The target is a type II toxin-antitoxin system HicB family antitoxin from Selenomonadaceae.

Target sequence: MSHRFFSPAIFDPEDIGFSVYIPDTPGCMTQGDTMEEGMHMAQDAIELMLEDKRPDQYPKPSTPEVLEITGRQFVKIIKCNM

Starting antibody Fv, numbered sequentially along each chain: VH: QVQLQESGPGLVKPSETLSLTCTVSGFSVSGRTLHWVRQAPGKGLEWLGVIFGSGKTLYNTPFTSRLTISVDTSKNQFSLKLSSVTAADTAVYYCARFQRNTLDHWGQGTLVTVSS VL: EIVLTQSPDFQSVTPKEKVTITCRASQSIKYNLHWYQQKPDQSPKLLIKHANELESGIPSRFSGSGSGTDFTLTINSLEAEDAATYYCQQSIIMLLTFGQGTKLEIK

A model of the two together, with the target as the first chain:
Amino acid sequence: MSHRFFSPAIFDPEDIGFSVYIPDTPGCMTQGDTMEEGMHMAQDAIELMLEDKRPDQYPKPSTPEVLEITGRQFVKIIKCNM
Amino acid sequence: QVQLQESGPGLVKPSETLSLTCTVSGFSVSGRTLHWVRQAPGKGLEWLGVIFGSGKTLYNTPFTSRLTISVDTSKNQFSLKLSSVTAADTAVYYCARFQRNTLDHWGQGTLVTVSS
Amino acid sequence: EIVLTQSPDFQSVTPKEKVTITCRASQSIKYNLHWYQQKPDQSPKLLIKHANELESGIPSRFSGSGSGTDFTLTINSLEAEDAATYYCQQSIIMLLTFGQGTKLEIK
């Protein structure tokens, strides 16, 4: 049975694509050549990192407004099917 | 044409710092995700770490206290420093470009021997 | 950490035969599995990306299949130049990991 889980991800533009960091899941970082790929890779990474946890053990998602972002970074909300 | 080339001393003494440079042509290191991988003689590939286009780094767990990866955009180079080396650090060291979620171009590799 | 286990470690092969190499991941990595070829005294070369996409310039006798935890690299009608060590590698999480390698030698 899948559960929906939403997490903010910080996108940091590169010359090609983005590095992607998941602030509420430490160590969860990935990369994509396009926005679409970056969002897909982020979803896959979060689902992998939380695979063995129960829903009550998931990190509480930060709201985008409280996240520290610098430069050309921006936030996207990643929908995960847990 | 994309090319990566590793350079640095081939012999390093135990306890000292191994220092390598990857010189890149055919693309700019600025804003790119770049990796270091090594291979001990007769052994498999071992991922060391990455520097993202943002300048952030991530190192494989055994190396977090000893490894530094950095970039010099003015020279179109990125580098590796590995401190406190032992004979176990003897390996061929490769730099590689990460694109489309793969290591699509690799340098030729440079052998570093750690010996007294 | 995602562990990739390849099978076999070594295989002695005859030209023109079909060769199959497997890679098993400790957790599902979906399609985020790539294959590299390393000939003696050379750097690795990307062969297959995303489990089944042949990299440009790679002969069509190479193919990849699988998803989740079980992946296969196939060489149809092996050629002598295919003697090499083959590595799988995952990229679903940036702590990239490689399989231990499969060495193919020509009889």

All structures and effects described here came from a structure prediction model, and binding was never measured.

The first variant, heavy F52R with heavy Q99H, was expected to reduce affinity sharply relative to the starting template. In CDR-H2, Phe52 had rested against target Ser19 and Met29, while Gln99 in CDR-H3 only grazed target Ile16 and Asp33. The variant could not be placed reliably on the target. Burying a charge beside Met29 may have been costly, but neither change was tested alone.

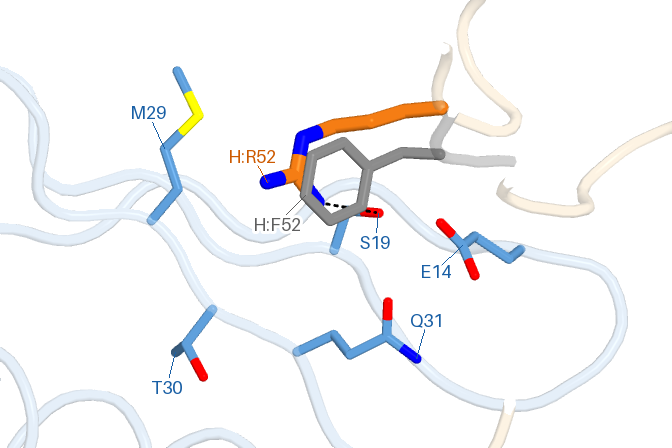
Heavy F52R near target Ser19 and Met29, with the old side chain in gray, the new one in orange and target residues in blue. In every panel, a dashed line is a polar contact in that particular model; a bond that most other predictions lack is treated as absent in the text.

Heavy T33W, in CDR-H1, was expected to reduce affinity. Thr33 had hydrogen-bonded to target Glu14, whereas tryptophan leaned on target Ser19 and Met29. Heavy Gly31, Gly53 and Ser54 also lost their hydrogen bonds to target Asp15, Glu14 and Asp12, respectively, suggesting that the bulky ring disturbed the fit along this acidic stretch.

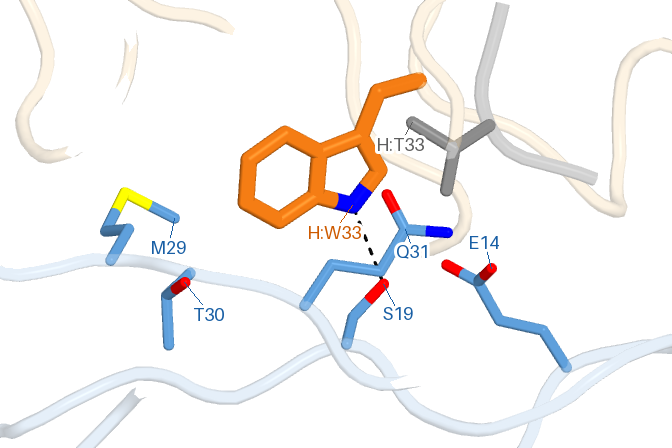
Heavy T33W with target Glu14, Ser19 and Met29.

With heavy N101R, in CDR-H3, affinity was expected to be greatly enhanced. Asn101 had touched target Met41. Arginine kept that contact, lay against target Gln31 and formed a salt bridge with target Glu37, so its length and positive charge probably both helped. Elsewhere, heavy Arg32 gained a salt bridge to target Asp15, while light Lys30 lost one to target Glu47. This variant became the template.

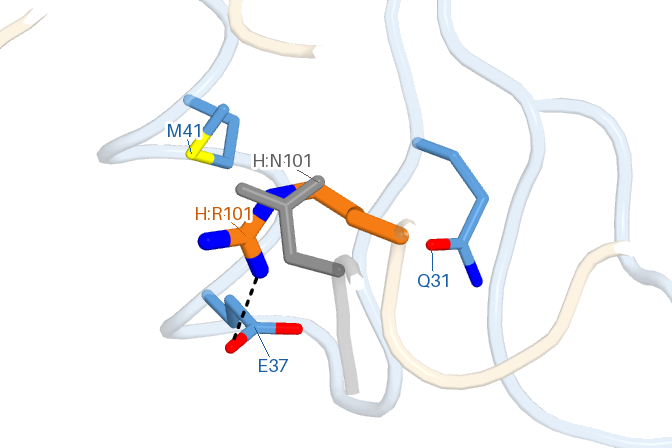
Heavy N101R with target Gln31, Glu37 and Met41.

Pairing heavy S30Y with light I92F was expected to reduce affinity severely. Heavy Ser30 had made no consistent contact, but light Ile92 in CDR-L3 had sat against Asp44 and Leu48 on a target helix, its backbone bonded to target Thr30. No dependable binding orientation emerged, so the contacts could not show which change was responsible.

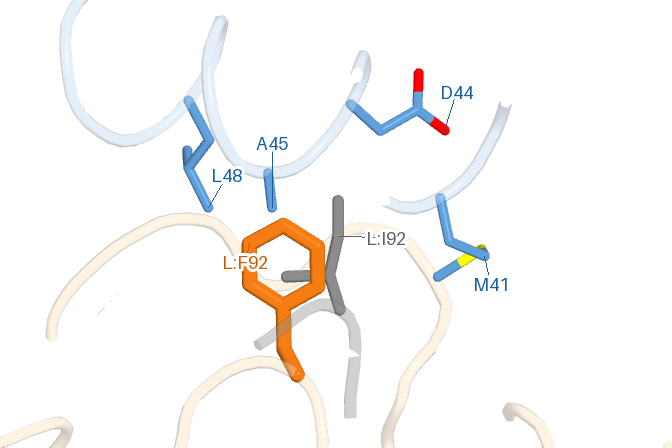
Light I92F beside target Asp44 and Leu48.

Heavy S54R, in CDR-H2, was expected to reduce affinity. The serine's hydrogen bond to target Asp12 became a salt bridge, but the arginine also came close to target Arg72. Repulsion between these positive groups may have outweighed the new attraction.

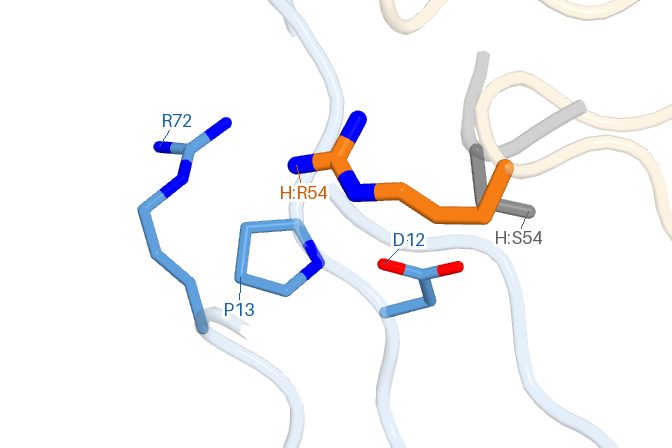
Heavy S54R with target Asp12 and Arg72.

For light I93F, in CDR-L3, the expectation was reduced affinity. Ile93 had contacted target Ala45 and Met49, and phenylalanine added target Cys28 and Leu48. However, light Gln27 lost its hydrogen bond to target Glu51. The ring touched more of the hydrophobic patch, perhaps at the expense of its neighbors' fit.

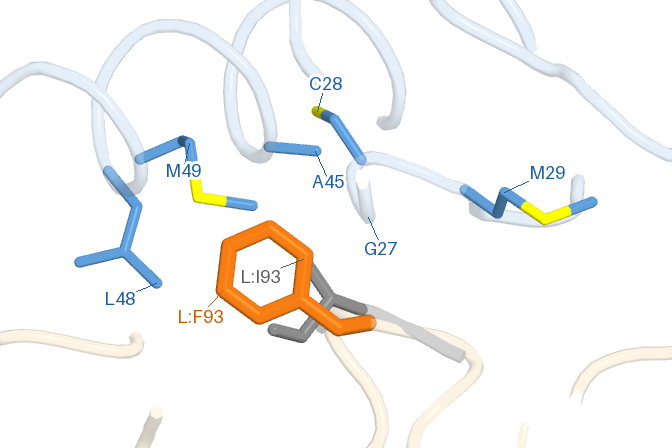
Light I93F among target Cys28, Ala45, Leu48 and Met49.

Light I92H was expected to reduce affinity substantially. Histidine kept the contact with target Asp44 but gave up target Leu48 and the backbone bond to target Thr30. Light Met94 also lost its backbone pairing with target Met29, and light Gln27 its bond to the Leu48 backbone. Together with the I92F variant, this suggested that a branched aliphatic side chain seated the loop better than a ring.

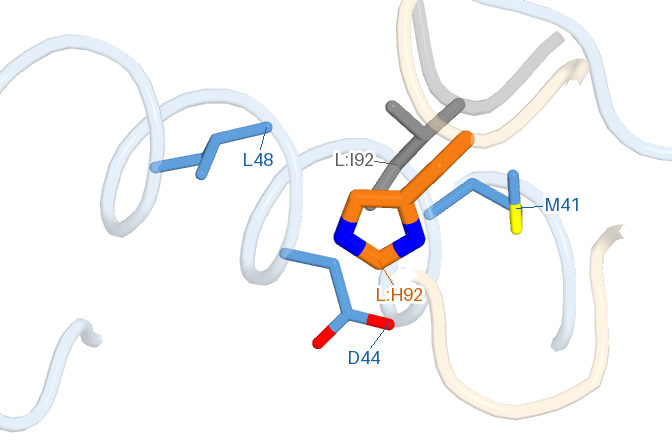
Light I92H with target Met41, Asp44 and Leu48.

Heavy K56W and heavy R101Y together were expected to reduce affinity. In CDR-H2, Lys56 had lain against target Tyr21 and Met29; tryptophan kept Tyr21 but exchanged Met29 for target Ile10 and Asp12. Heavy Tyr101 hydrogen-bonded to target Gln31, Asp33 and Glu37, yet could not retain the salt bridge to Glu37. Losing either that charge pair or the Met29 contact could explain the result.

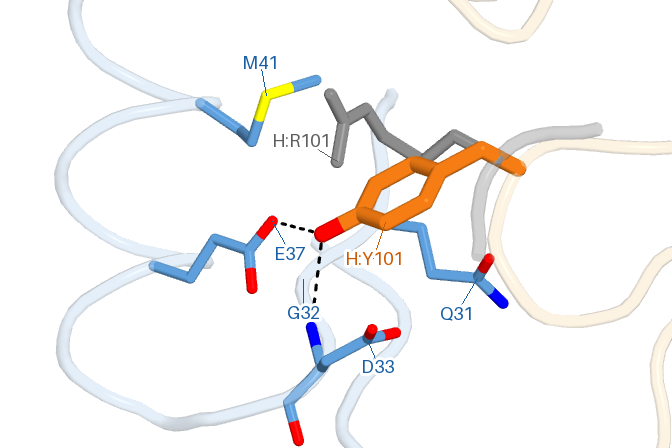
Heavy R101Y with target Gln31, Asp33, Glu37 and Met41.

A large reduction in affinity was expected from heavy R101W combined with light M94E. The model found no trustworthy arrangement for the complex, leaving the new contacts unknown. Tryptophan removed the charge that had paired with target Glu37, while glutamate put a negative charge where light Met94 had nestled against target Met29. Either could have been unfavorable on this acidic surface.

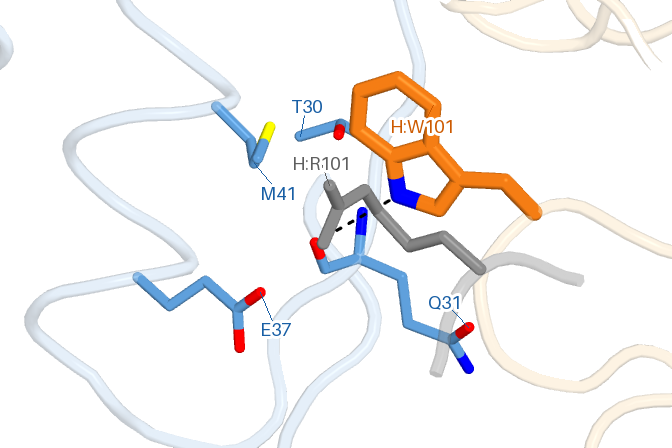
Heavy R101W near target Gln31, Glu37 and Met41.

Heavy S54K and heavy K56M together were expected to enhance affinity. Lys54 replaced the hydrogen bond to target Asp12 with a salt bridge, without the close approach to target Arg72 seen with arginine. Met56 kept the contacts with target Tyr21 and Met29, where an uncharged side chain plausibly fitted better. Heavy Arg101 and light Met94 also gained contacts with target Gln31. The benefit could not be assigned to one change, and both entered the template.

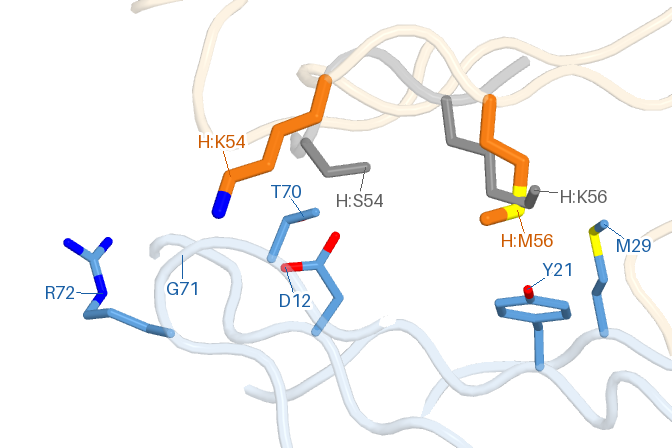
Heavy S54K and K56M with target Asp12, Tyr21, Met29 and Arg72.

Heavy T33G was expected to reduce affinity. Without a side chain, the residue lost its hydrogen bond to target Glu14 and scarcely reached it, and the newly gained contacts with target Gln31 disappeared. Since tryptophan had also forfeited the Glu14 bond, the threonine hydroxyl seemed to matter beyond the residue's small size.

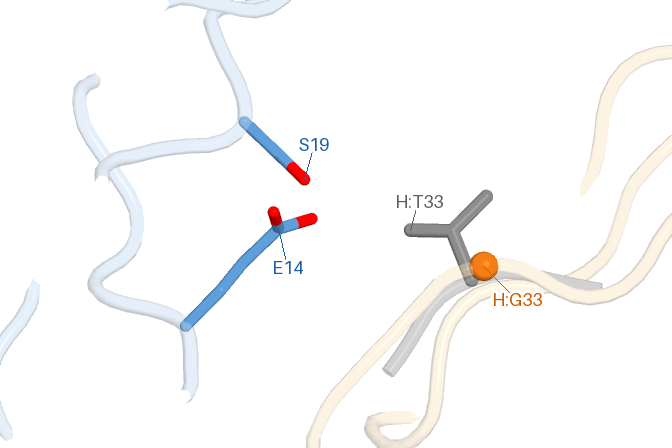
Heavy T33G with target Glu14 and Ser19.

Combining heavy R100W with heavy R101L was expected to reduce affinity greatly. Trp100 still touched target Asp33, and Leu101 still touched target Gln31 and Met41, but the salt bridges to target Asp33 and Glu37 were gone. Heavy Arg32 also lost its bridge to target Asp15. New hydrogen bonds elsewhere apparently could not make up for the missing charge pairs, though each change's share was unresolved.

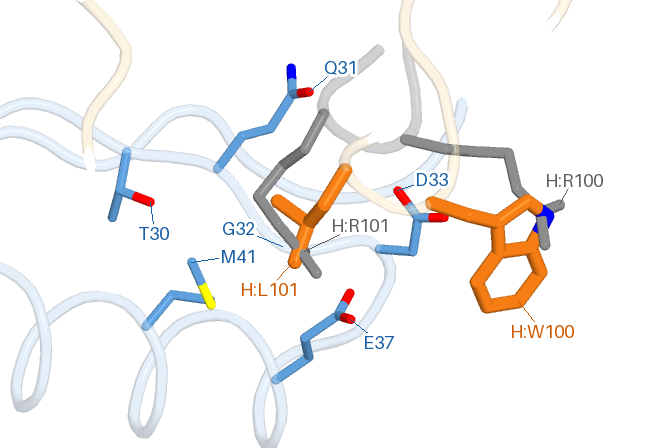
Heavy R100W and R101L with target Gln31, Asp33, Glu37 and Met41.

Light N32I with light M94S was expected to leave affinity much reduced. In CDR-L1, isoleucine settled against target Met41, which Asn32 had only brushed. Ser94 retained the backbone pairing with target Met29 and added hydrogen bonds to the target backbone, but lost methionine's packing against target Thr30 and Gln31. Those bonds may have been a poor substitute for a long nonpolar side chain, although N32I could also have contributed.

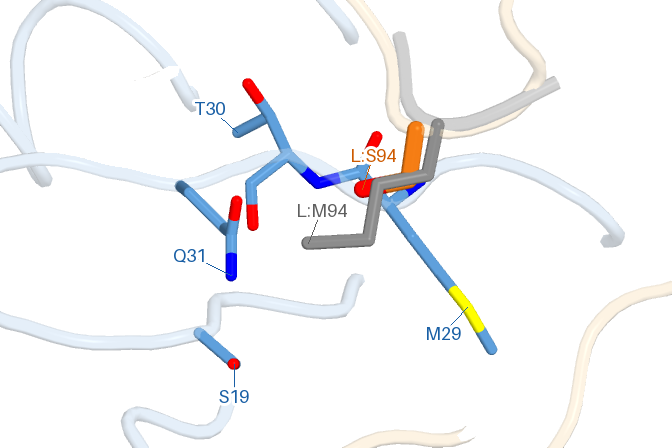
Light M94S with target Met29, Thr30 and Gln31.

Heavy R32N, in CDR-H1, was expected to enhance affinity. Asparagine stayed against target Asp15, replacing the salt bridge with a hydrogen bond. Heavy Gln99 gained contact with target Ile16, while heavy Arg101 lost a bond to the backbone of target Gln31. A compact polar residue may have suited this target loop better, although the contacts did not clearly explain the gain. The change was carried into the template.

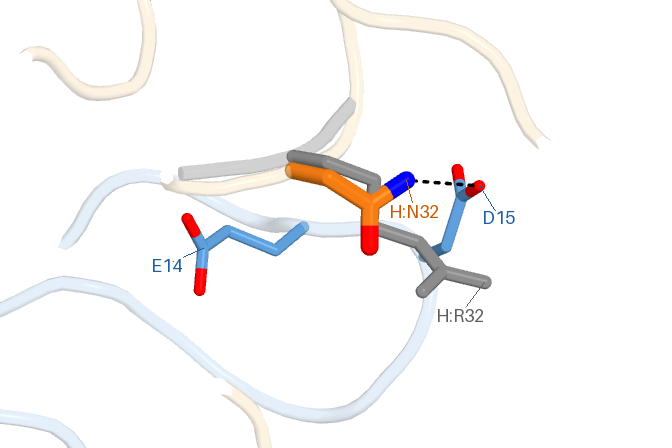
Heavy R32N with target Glu14 and Asp15.

Reduced affinity was expected for heavy T33F plus heavy M56K. Phe33 traded the hydrogen bond to target Glu14 for packing against target Ser19 and Gln31, and heavy Phe98 lost its backbone bond to Gln31. Lys56 kept the contacts with target Tyr21 and Met29 and added a hydrogen bond to Tyr21. The result matched the other replacements of Thr33, but the return to lysine may have played a part.

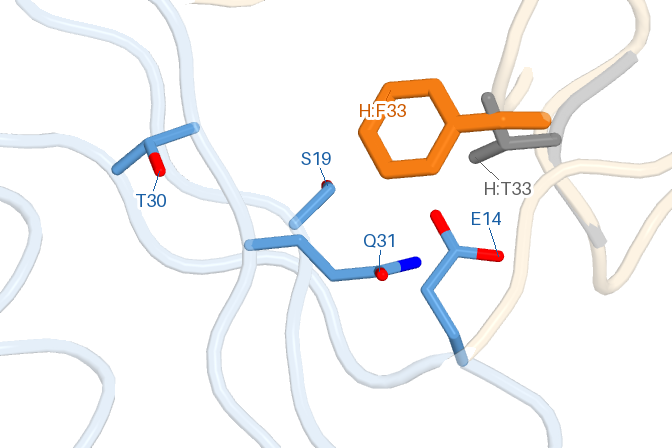
Heavy T33F with target Glu14, Ser19 and Gln31.

The best design overall carried heavy R32N, S54K, K56M and N101R, with the light chain unchanged. Together these changes were expected to enhance affinity greatly over the start, and the interface was predicted with confidence.

Final sequence: VH: QVQLQESGPGLVKPSETLSLTCTVSGFSVSGNTLHWVRQAPGKGLEWLGVIFGKGMTLYNTPFTSRLTISVDTSKNQFSLKLSSVTAADTAVYYCARFQRRTLDHWGQGTLVTVSS VL: EIVLTQSPDFQSVTPKEKVTITCRASQSIKYNLHWYQQKPDQSPKLLIKHANELESGIPSRFSGSGSGTDFTLTINSLEAEDAATYYCQQSIIMLLTFGQGTKLEIK

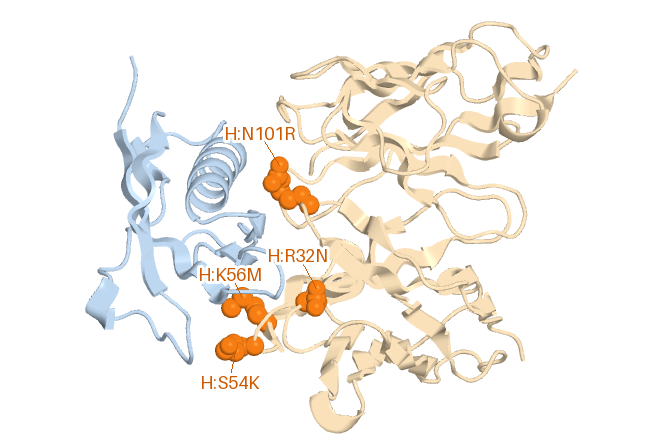
The final complex, with the target in pale blue, the binder in pale orange and side chains that differ from the start as orange spheres.

Against this target, the predictions favored carefully placed positive charge. The clearest case was arginine at heavy 101, reaching target Glu37. Heavy Arg100 facing target Asp33 and heavy Lys54 facing target Asp12 fitted the same pattern, though their support came from paired changes. A salt bridge was not always preferable: arginine at heavy 54 strayed near target Arg72, and the target's Glu14 and Asp15 were best served by short hydrogen-bonding residues, heavy Thr33 and Asn32.

The predictions also favored nonpolar side chains around target Met29, supplied by heavy Phe52, Met56 and Leu58 and by light Met94, whose backbone paired with that strand. Along the target helix from Asp44 to Met49, they preferred isoleucine at light 92 and 93. They argued against rings at those two positions and against replacing heavy Thr33. With less certainty about individual changes, they also disfavored removing the CDR-H3 charges or putting charged or small polar residues in place of heavy Phe52 and light Met94.